The surface that this nanobody covered on its target, a DUF3013 family protein from Enterococcus, was strongly acidic. Glutamates and aspartates lined its strands and the neighbouring loops and helices, with a cluster of hydrophobic side chains among them. All structures and binding effects described here were predicted by computer, and none was measured at the bench.

Target sequence: MKTNMLTYLDEALTKKIPDYDVALDWDTKNHTIEIILRLFAENKEKLAIDDAAGVESEEEIIEFEDGILLFNPQKSKFAEDDYLAVLPYEGKKGMSKAMLDGLVDYLKDVLDKGQSDLLDFLTDESAAVFELTFDNDVLFALMNSYKTKDGDNYIPYPAY

Starting nanobody: QVQLQESGGGLVQPGGSLRLSCAASGTRIRRNPTGWYRQAPGKERELVASITRGGRLDYAESVEGRFTISRDNVKNTLYLQMNSLKPEDTAMYYCRDVFNRSWGQGTQVTVSS

In silico complex, binder last:
């Protein structure tokens, strides 16, 4: 199998983030790759998040989902606010290996914090909102550490 | 600042139809699971229908087959189509982002002859 952004990400995510549900969705028509992040937690305590089900549900699993969109600035159409983060790739050339490596490392931290925050939200009625935290400055710092180590190599966008 | 505003309620006869709307600002309706809830006088608030980010639908047993939840991502609006309405459907209806605990004012639906 040729190395491309999909196969590279799949291998890296499986190796570094085995404890979380992370999927890839390739939209060939819109020229995007979405990294889909899922978090699960038991809703054992009757919380406001599910007021209608709180009378009868003791072991309900709450699923949260968010996404990172890799997009082609020339071809892709999307609303930025629909995603946790949006990151451009450079057409057929794809995306730098340093960026992909930094992203995978950072997503482990995002999911670790997110899982903790989701549990806090579910157990603390005073917590008003749950959402994942994604800080571009942290991502770019990780990317830069890999650029120093691995150089500026690119992983190409997948072909049919 | 997230705001969800319900509209479309009213007085309707049994067997009638209504379409509720939930206009969102400060958030994207597509991004988080969203749903419709209702509260009848003297009863607890209950989930009526929900739609996940990926489009999976879920309905309360009491409304399945009669109500349809949908969303328009361009208009950033959630809908509840209510058909074959019964007096038991009389309630204040609310829309809500599942991961945001705040409630709006709601829209009143009254099914009465």

Residues are numbered sequentially along each chain, without an antibody numbering scheme. Each round mutated the template, the best nanobody so far, and was judged against it. At the start, the binder's CDR1 and CDR2 presented arginines to target carboxylates, while its CDR3 lay against the hydrophobic cluster and an adjoining loop.

The first round made N100M in CDR3, where the asparagine rested against target Val129. Predicted affinity was essentially unchanged, and the template was kept. Methionine only grazed target Phe121, Ala128 and Val129. As the binder resettled, its Arg30 gained a salt bridge to target Glu34, but its Arg31 lost a hydrogen bond to the backbone of target Tyr83. The gains and losses may have cancelled.

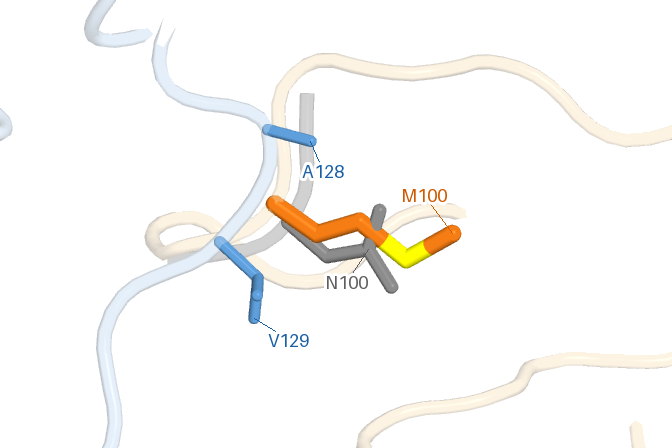
N100M beside target Ala128 and Val129, with the old side chain gray, the new one orange and target residues blue. The close-ups each come from a single predicted structure, whose polar contacts are dashed; the description keeps to bonds found in a majority of the models.

R101G removed a CDR3 arginine that lay along target Phe121, Glu125 and Ala128 and hydrogen-bonded to the backbones of Phe121, Ala127 and Ala128. The mutation was predicted to impair binding, and no reliable placement of the binder emerged. Glycine has no side chain to reach those backbone groups, and its flexibility may also have loosened the loop.

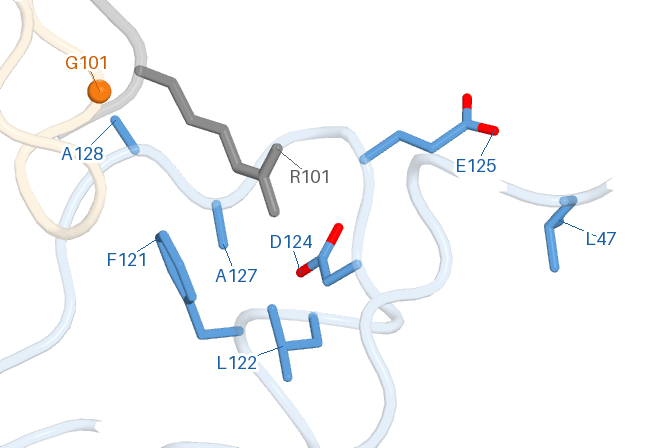
R101G with target Phe121, Glu125, Ala127 and Ala128.

R101M replaced the same arginine, which held the target's Phe121 to Ala128 stretch, with a long, uncharged side chain. Predicted affinity fell sharply, and the binding mode was again uncertain. Together with glycine, this suggested that the position needed arginine's charged, hydrogen-bonding tip as well as its length.

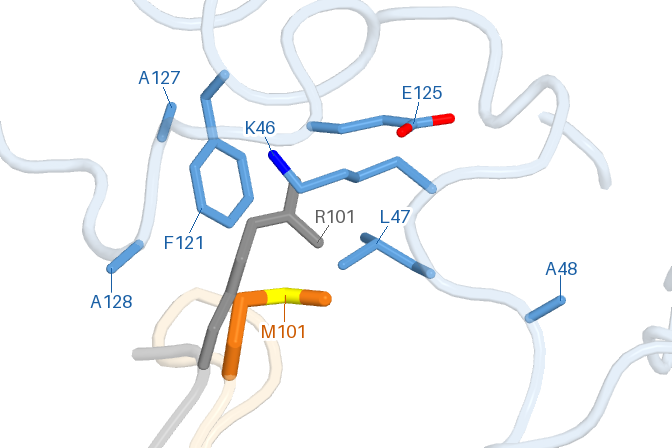
R101M near target Phe121, Glu125, Ala127 and Ala128.

Next came V98R, at a CDR3 valine that only brushed target Phe121. The modelled interaction got stronger, and this variant became the template. The binder moved, yet the arginine made only glancing contact with target Ile62, Glu63 and Phe121. Direct contacts did not explain the gain, though longer-range attraction to the acidic surface was a plausible cause.

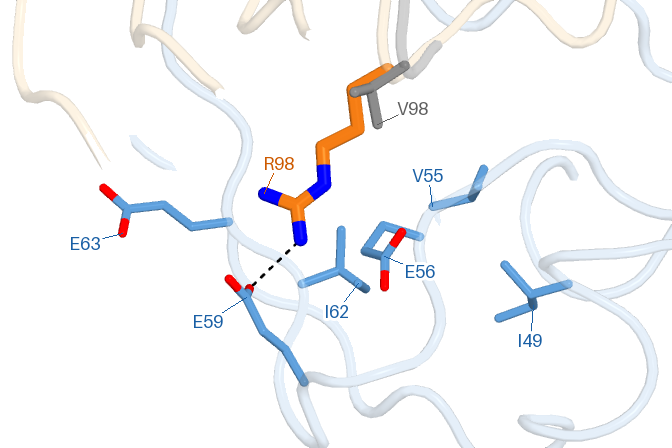
V98R among target Glu56, Glu59, Ile62 and Glu63.

F99L altered the CDR3 phenylalanine nestled among target Ile62, Phe64, Leu118, Phe121 and Phe130. Predicted affinity was lower. In a somewhat different orientation, leucine kept the target phenylalanines and a main-chain hydrogen bond with Phe130, but no longer reached Ile62 or Leu118. It probably filled the pocket less completely than the ring had.

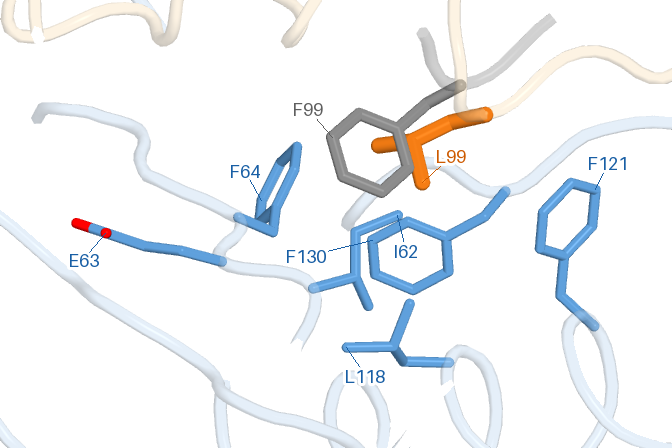
F99L with target Ile62, Phe64, Leu118, Phe121 and Phe130.

R98N exchanged the new arginine, lightly in touch with target Ile62, Glu63 and Phe121, for a short, neutral amide. The predicted effect was strongly negative, leaving no dependable model of the complex. So large a loss from so little contact fitted a role for the positive charge, although it did not prove one.

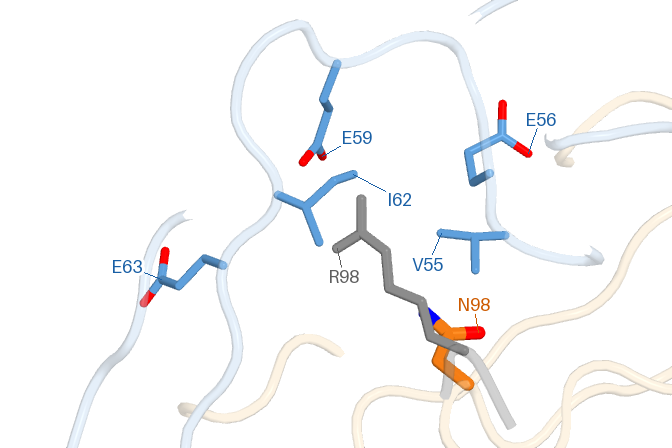
R98N laid onto the template's pose, near target Glu59, Ile62 and Glu63.

R98Y put an aromatic ring at the same position, on the fringe of target Ile62, Glu63 and Phe121. Predicted affinity fell. Tyrosine merely skimmed Phe121, and the repositioned binder lost the contacts of its Arg31 with the target Tyr83 backbone and its Asn100 with target Val129. Bulk apparently could not substitute for charge.

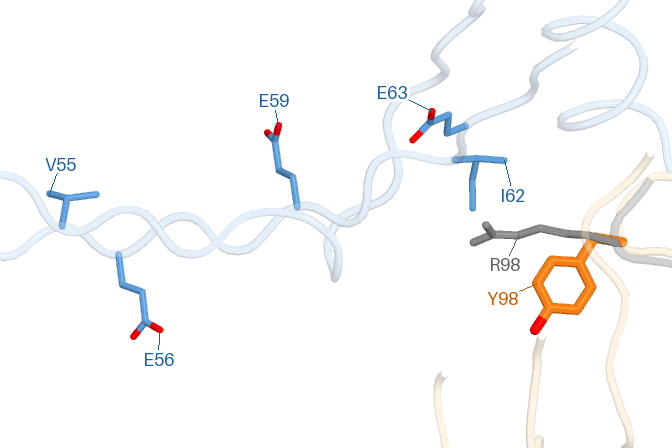
R98Y near target Glu56, Glu59, Ile62 and Glu63.

The following round paired R98S with F99Y, changing both the arginine near target Glu63 and the phenylalanine in the hydrophobic pocket. The modelled interaction got weaker. With the binder displaced, serine grazed target Ile49 and Phe121, while tyrosine, like leucine before it, lost target Ile62 and Leu118. The missing charge or a hydroxyl in a greasy pocket could each have been responsible.

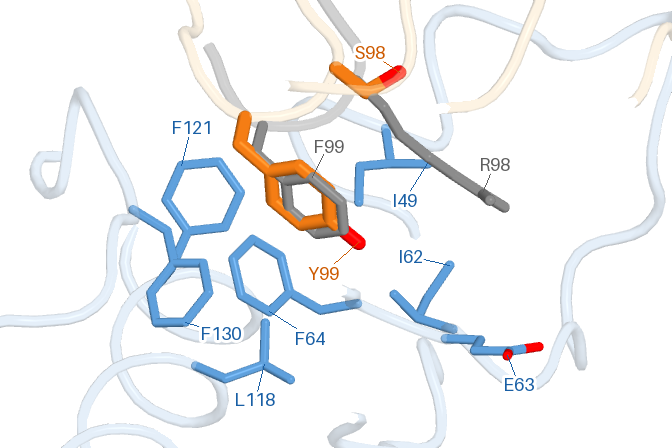
R98S and F99Y with target Ile49, Ile62, Phe64, Leu118, Phe121 and Phe130.

In CDR2, G54Y added a side chain where glycine had scarcely met target Glu65. It was predicted to improve binding and joined Arg98 in the template. The tyrosine lay against target Glu34, Ile36 and Glu65 and hydrogen-bonded to Glu34. The binder also adjusted its position, and its Arg98 formed a salt bridge with target Glu60. Tyrosine likely suited this mixed surface because its ring could cover nonpolar atoms while its hydroxyl could engage a carboxylate.

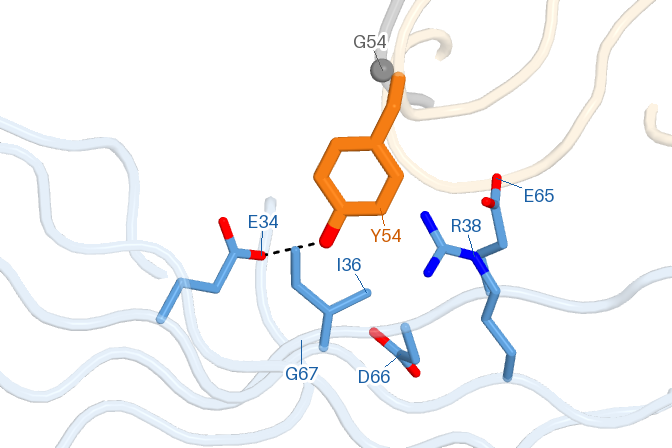
G54Y beside target Glu34, Ile36 and Glu65.

R53A truncated the neighbouring CDR2 arginine, which formed salt bridges with target Glu34 and Asp66, leaned on Glu65 and hydrogen-bonded to the Asp82 backbone. Predicted affinity was much lower, and the binder could not be placed with confidence. A methyl group can supply none of those polar bonds, so the arginine was probably an anchor.

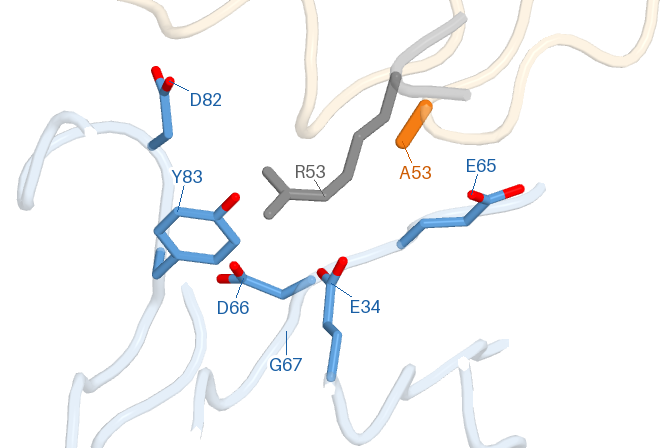
R53A with target Glu34, Glu65, Asp66 and Asp82.

R56G took away another CDR2 arginine, this one salt-bridged to target Glu63. The modelled interaction became far weaker. Glycine made no consistent contact with the target. Losing the ion pair was the likeliest reason, perhaps compounded by a more flexible loop.

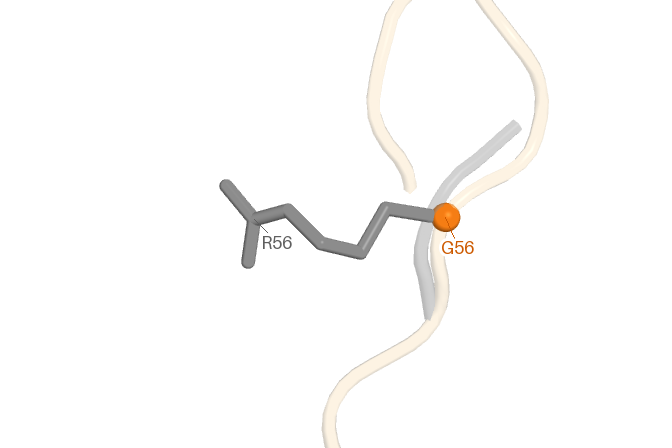
R56G with the old binder laid onto the new pose, and no target residue close enough to be drawn.

F99L was then tried on the template carrying Tyr54, where the phenylalanine still contacted target Ile62, Phe64, Leu118, Phe121 and Phe130. This time predicted affinity fell steeply. Leucine held only Phe64 and Phe130, giving up Phe121 as well as Ile62 and Leu118. The main-chain hydrogen bond survived, which pointed to poorer side-chain packing as the cause.

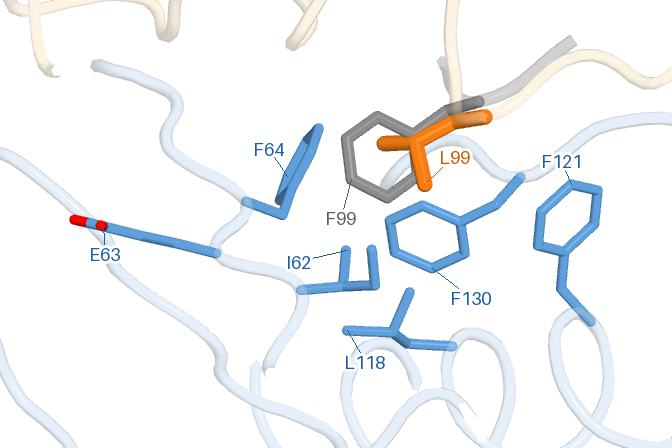
F99L among target Ile62, Phe64, Leu118, Phe121 and Phe130.

R30N and R101M together replaced a CDR1 arginine resting on target Asp82 and the CDR3 arginine bonded to the target backbone around Ala127. The pair was predicted to impair binding severely, and gave no trustworthy structure. R101M alone had done similar damage on the starting design, so little could be concluded about position 30.

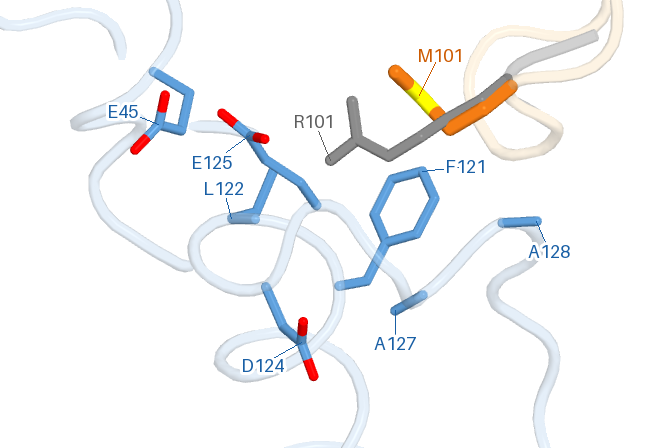
R101M, from the pair with R30N, near target Phe121, Glu125, Ala127 and Ala128.

Another pair, R28K and F99L, changed the CDR1 arginine that touched target Asp81 and salt-bridged to Asp82, along with the phenylalanine in the pocket. The predicted effect was large and negative, with the binder's position unresolved. F99L could have accounted for that by itself, leaving open whether lysine would serve at position 28.

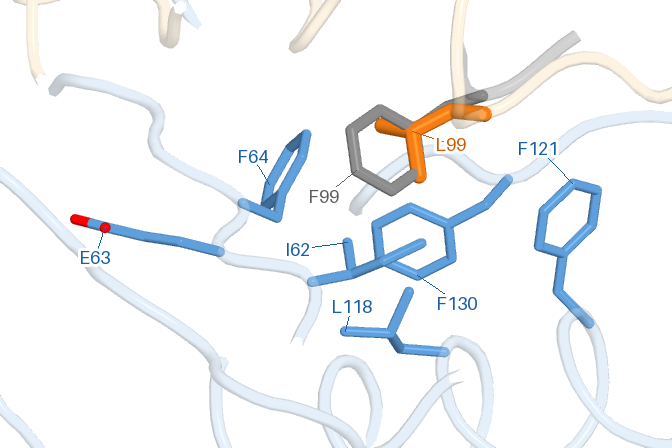
F99L, from the pair with R28K, beside target Phe64, Leu118, Phe121 and Phe130.

R53K with R101Y replaced the arginine bridging target Glu34 and Asp66 and the one lying along target Phe121 and Ala128. Predicted affinity was far lower, and no convincing complex formed. Lysine keeps the charge and tyrosine the bulk, but neither has arginine's broad array of hydrogen-bond donors. That may have mattered at either site, since the effects were not separated.

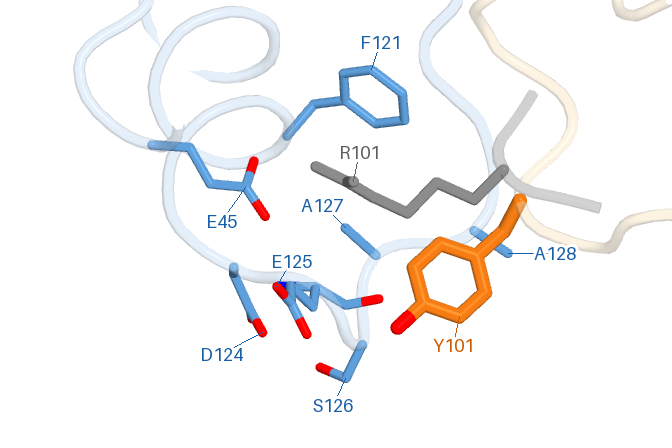
R101Y, from the pair with R53K, laid onto the template's pose near target Phe121, Glu125 and Ala128.

T52A trimmed a CDR2 threonine that made slight contact with target Glu65. The modelled interaction stayed about the same, so the template kept its threonine. Alanine brushed Glu65 in much the same way, suggesting that the threonine had contributed little.

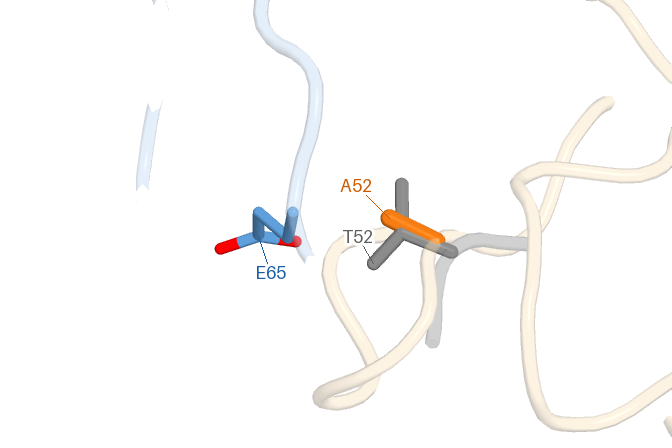
T52A next to target Glu65.

R31V and P33N were combined in CDR1. The arginine had a salt bridge to target Asp66 and a hydrogen bond to the Tyr83 backbone, whereas the proline hardly reached target Glu63. Predicted affinity dropped a long way. Valine only grazed target Asp82, and asparagine settled against target Phe64. The binder reoriented, its Arg28 switching from target Asp82 to Asp66 and its Arg53 trading the Asp66 salt bridge for one with Glu65. Either the lost arginine or a loop freed of proline's rigidity could have upset the fit.

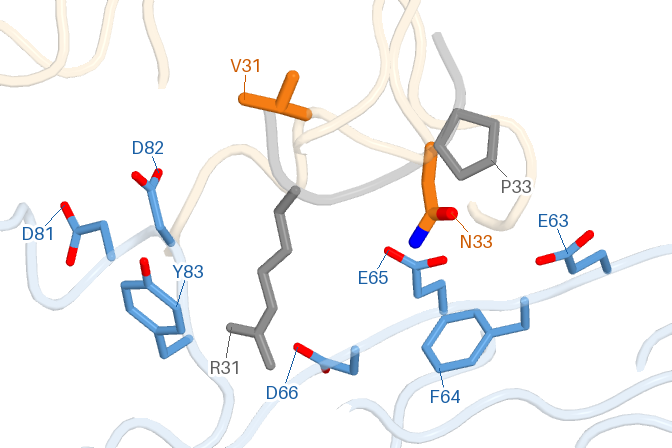
R31V and P33N with target Glu63, Phe64, Asp66, Asp82 and Tyr83.

N32Y in CDR1 and T52Y in CDR2 enlarged residues that had been in marginal contact, the asparagine with target Phe64 and Glu65 and the threonine with Glu65. Predicted affinity rose, and both mutations entered the template. Tyr32 lay against target Phe64 and hydrogen-bonded to Glu131, while Tyr52 covered target Glu63 and Glu65 and hydrogen-bonded to Glu59. The binder's framework Tyr37 also gained contact with target Val55, although its Arg98 lost the salt bridge to target Glu60. Both new tyrosines seemed to repeat the chemistry of Tyr54, but neither was tested alone.

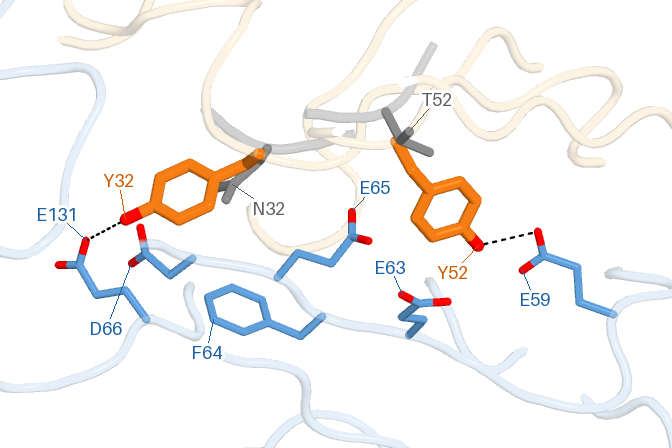
N32Y and T52Y with target Glu59, Glu63, Phe64, Glu65 and Glu131.

The best design overall carried N32Y, T52Y, G54Y and V98R. Its predicted affinity was far higher than that of the starting nanobody, and its interface was modelled with confidence.

Final nanobody: QVQLQESGGGLVQPGGSLRLSCAASGTRIRRYPTGWYRQAPGKERELVASIYRYGRLDYAESVEGRFTISRDNVKNTLYLQMNSLKPEDTAMYYCRDRFNRSWGQGTQVTVSS

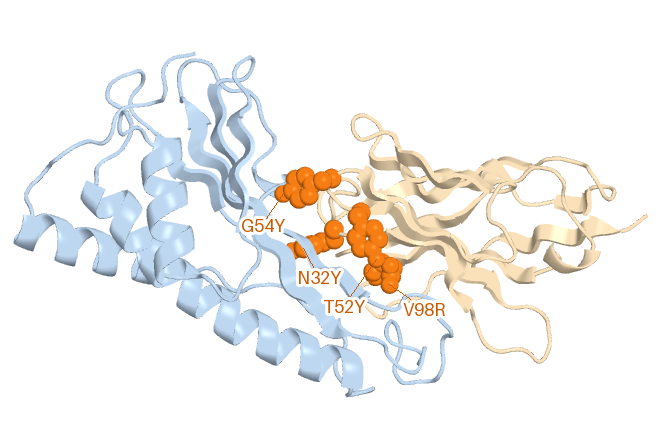
The final complex, with the target pale blue, the binder pale orange and side chains that differ from the start as orange spheres.

In this model, the binder's Arg98 paired with target Glu59. Its framework contributed too, with Tyr37, Arg45 and Trp103 meeting target Val55, and Arg45 and Leu47 forming main-chain hydrogen bonds with target Glu56.

Taken together, the predictions favored a binder with a hydrophobic anchor surrounded by positive charge. Phenylalanine at binder position 99 fitted the target's pocket best among the residues tried. Arginine was favored at 53 for target Glu34 and Asp66, at 56 for target Glu63, at 98 for the acidic loop, and at 101 for the target backbone around Ala127. The arginines at 28, 30 and 31 engaged the patch around target Asp82, though none was mutated alone. Tyrosine was favored at 54, and jointly at 32 and 52, where small residues had left surface uncovered and a glutamate lay within reach. Position 100 tolerated methionine without predicted gain. The predictions argued against shrinking Phe99 or replacing the arginines at 53, 56, 98 and 101 with neutral residues. Acidic side chains facing this surface also deserved caution, as the binder's Asp58 and Glu61 sat close to target Glu59 and Glu58, respectively, though no round tested their cost.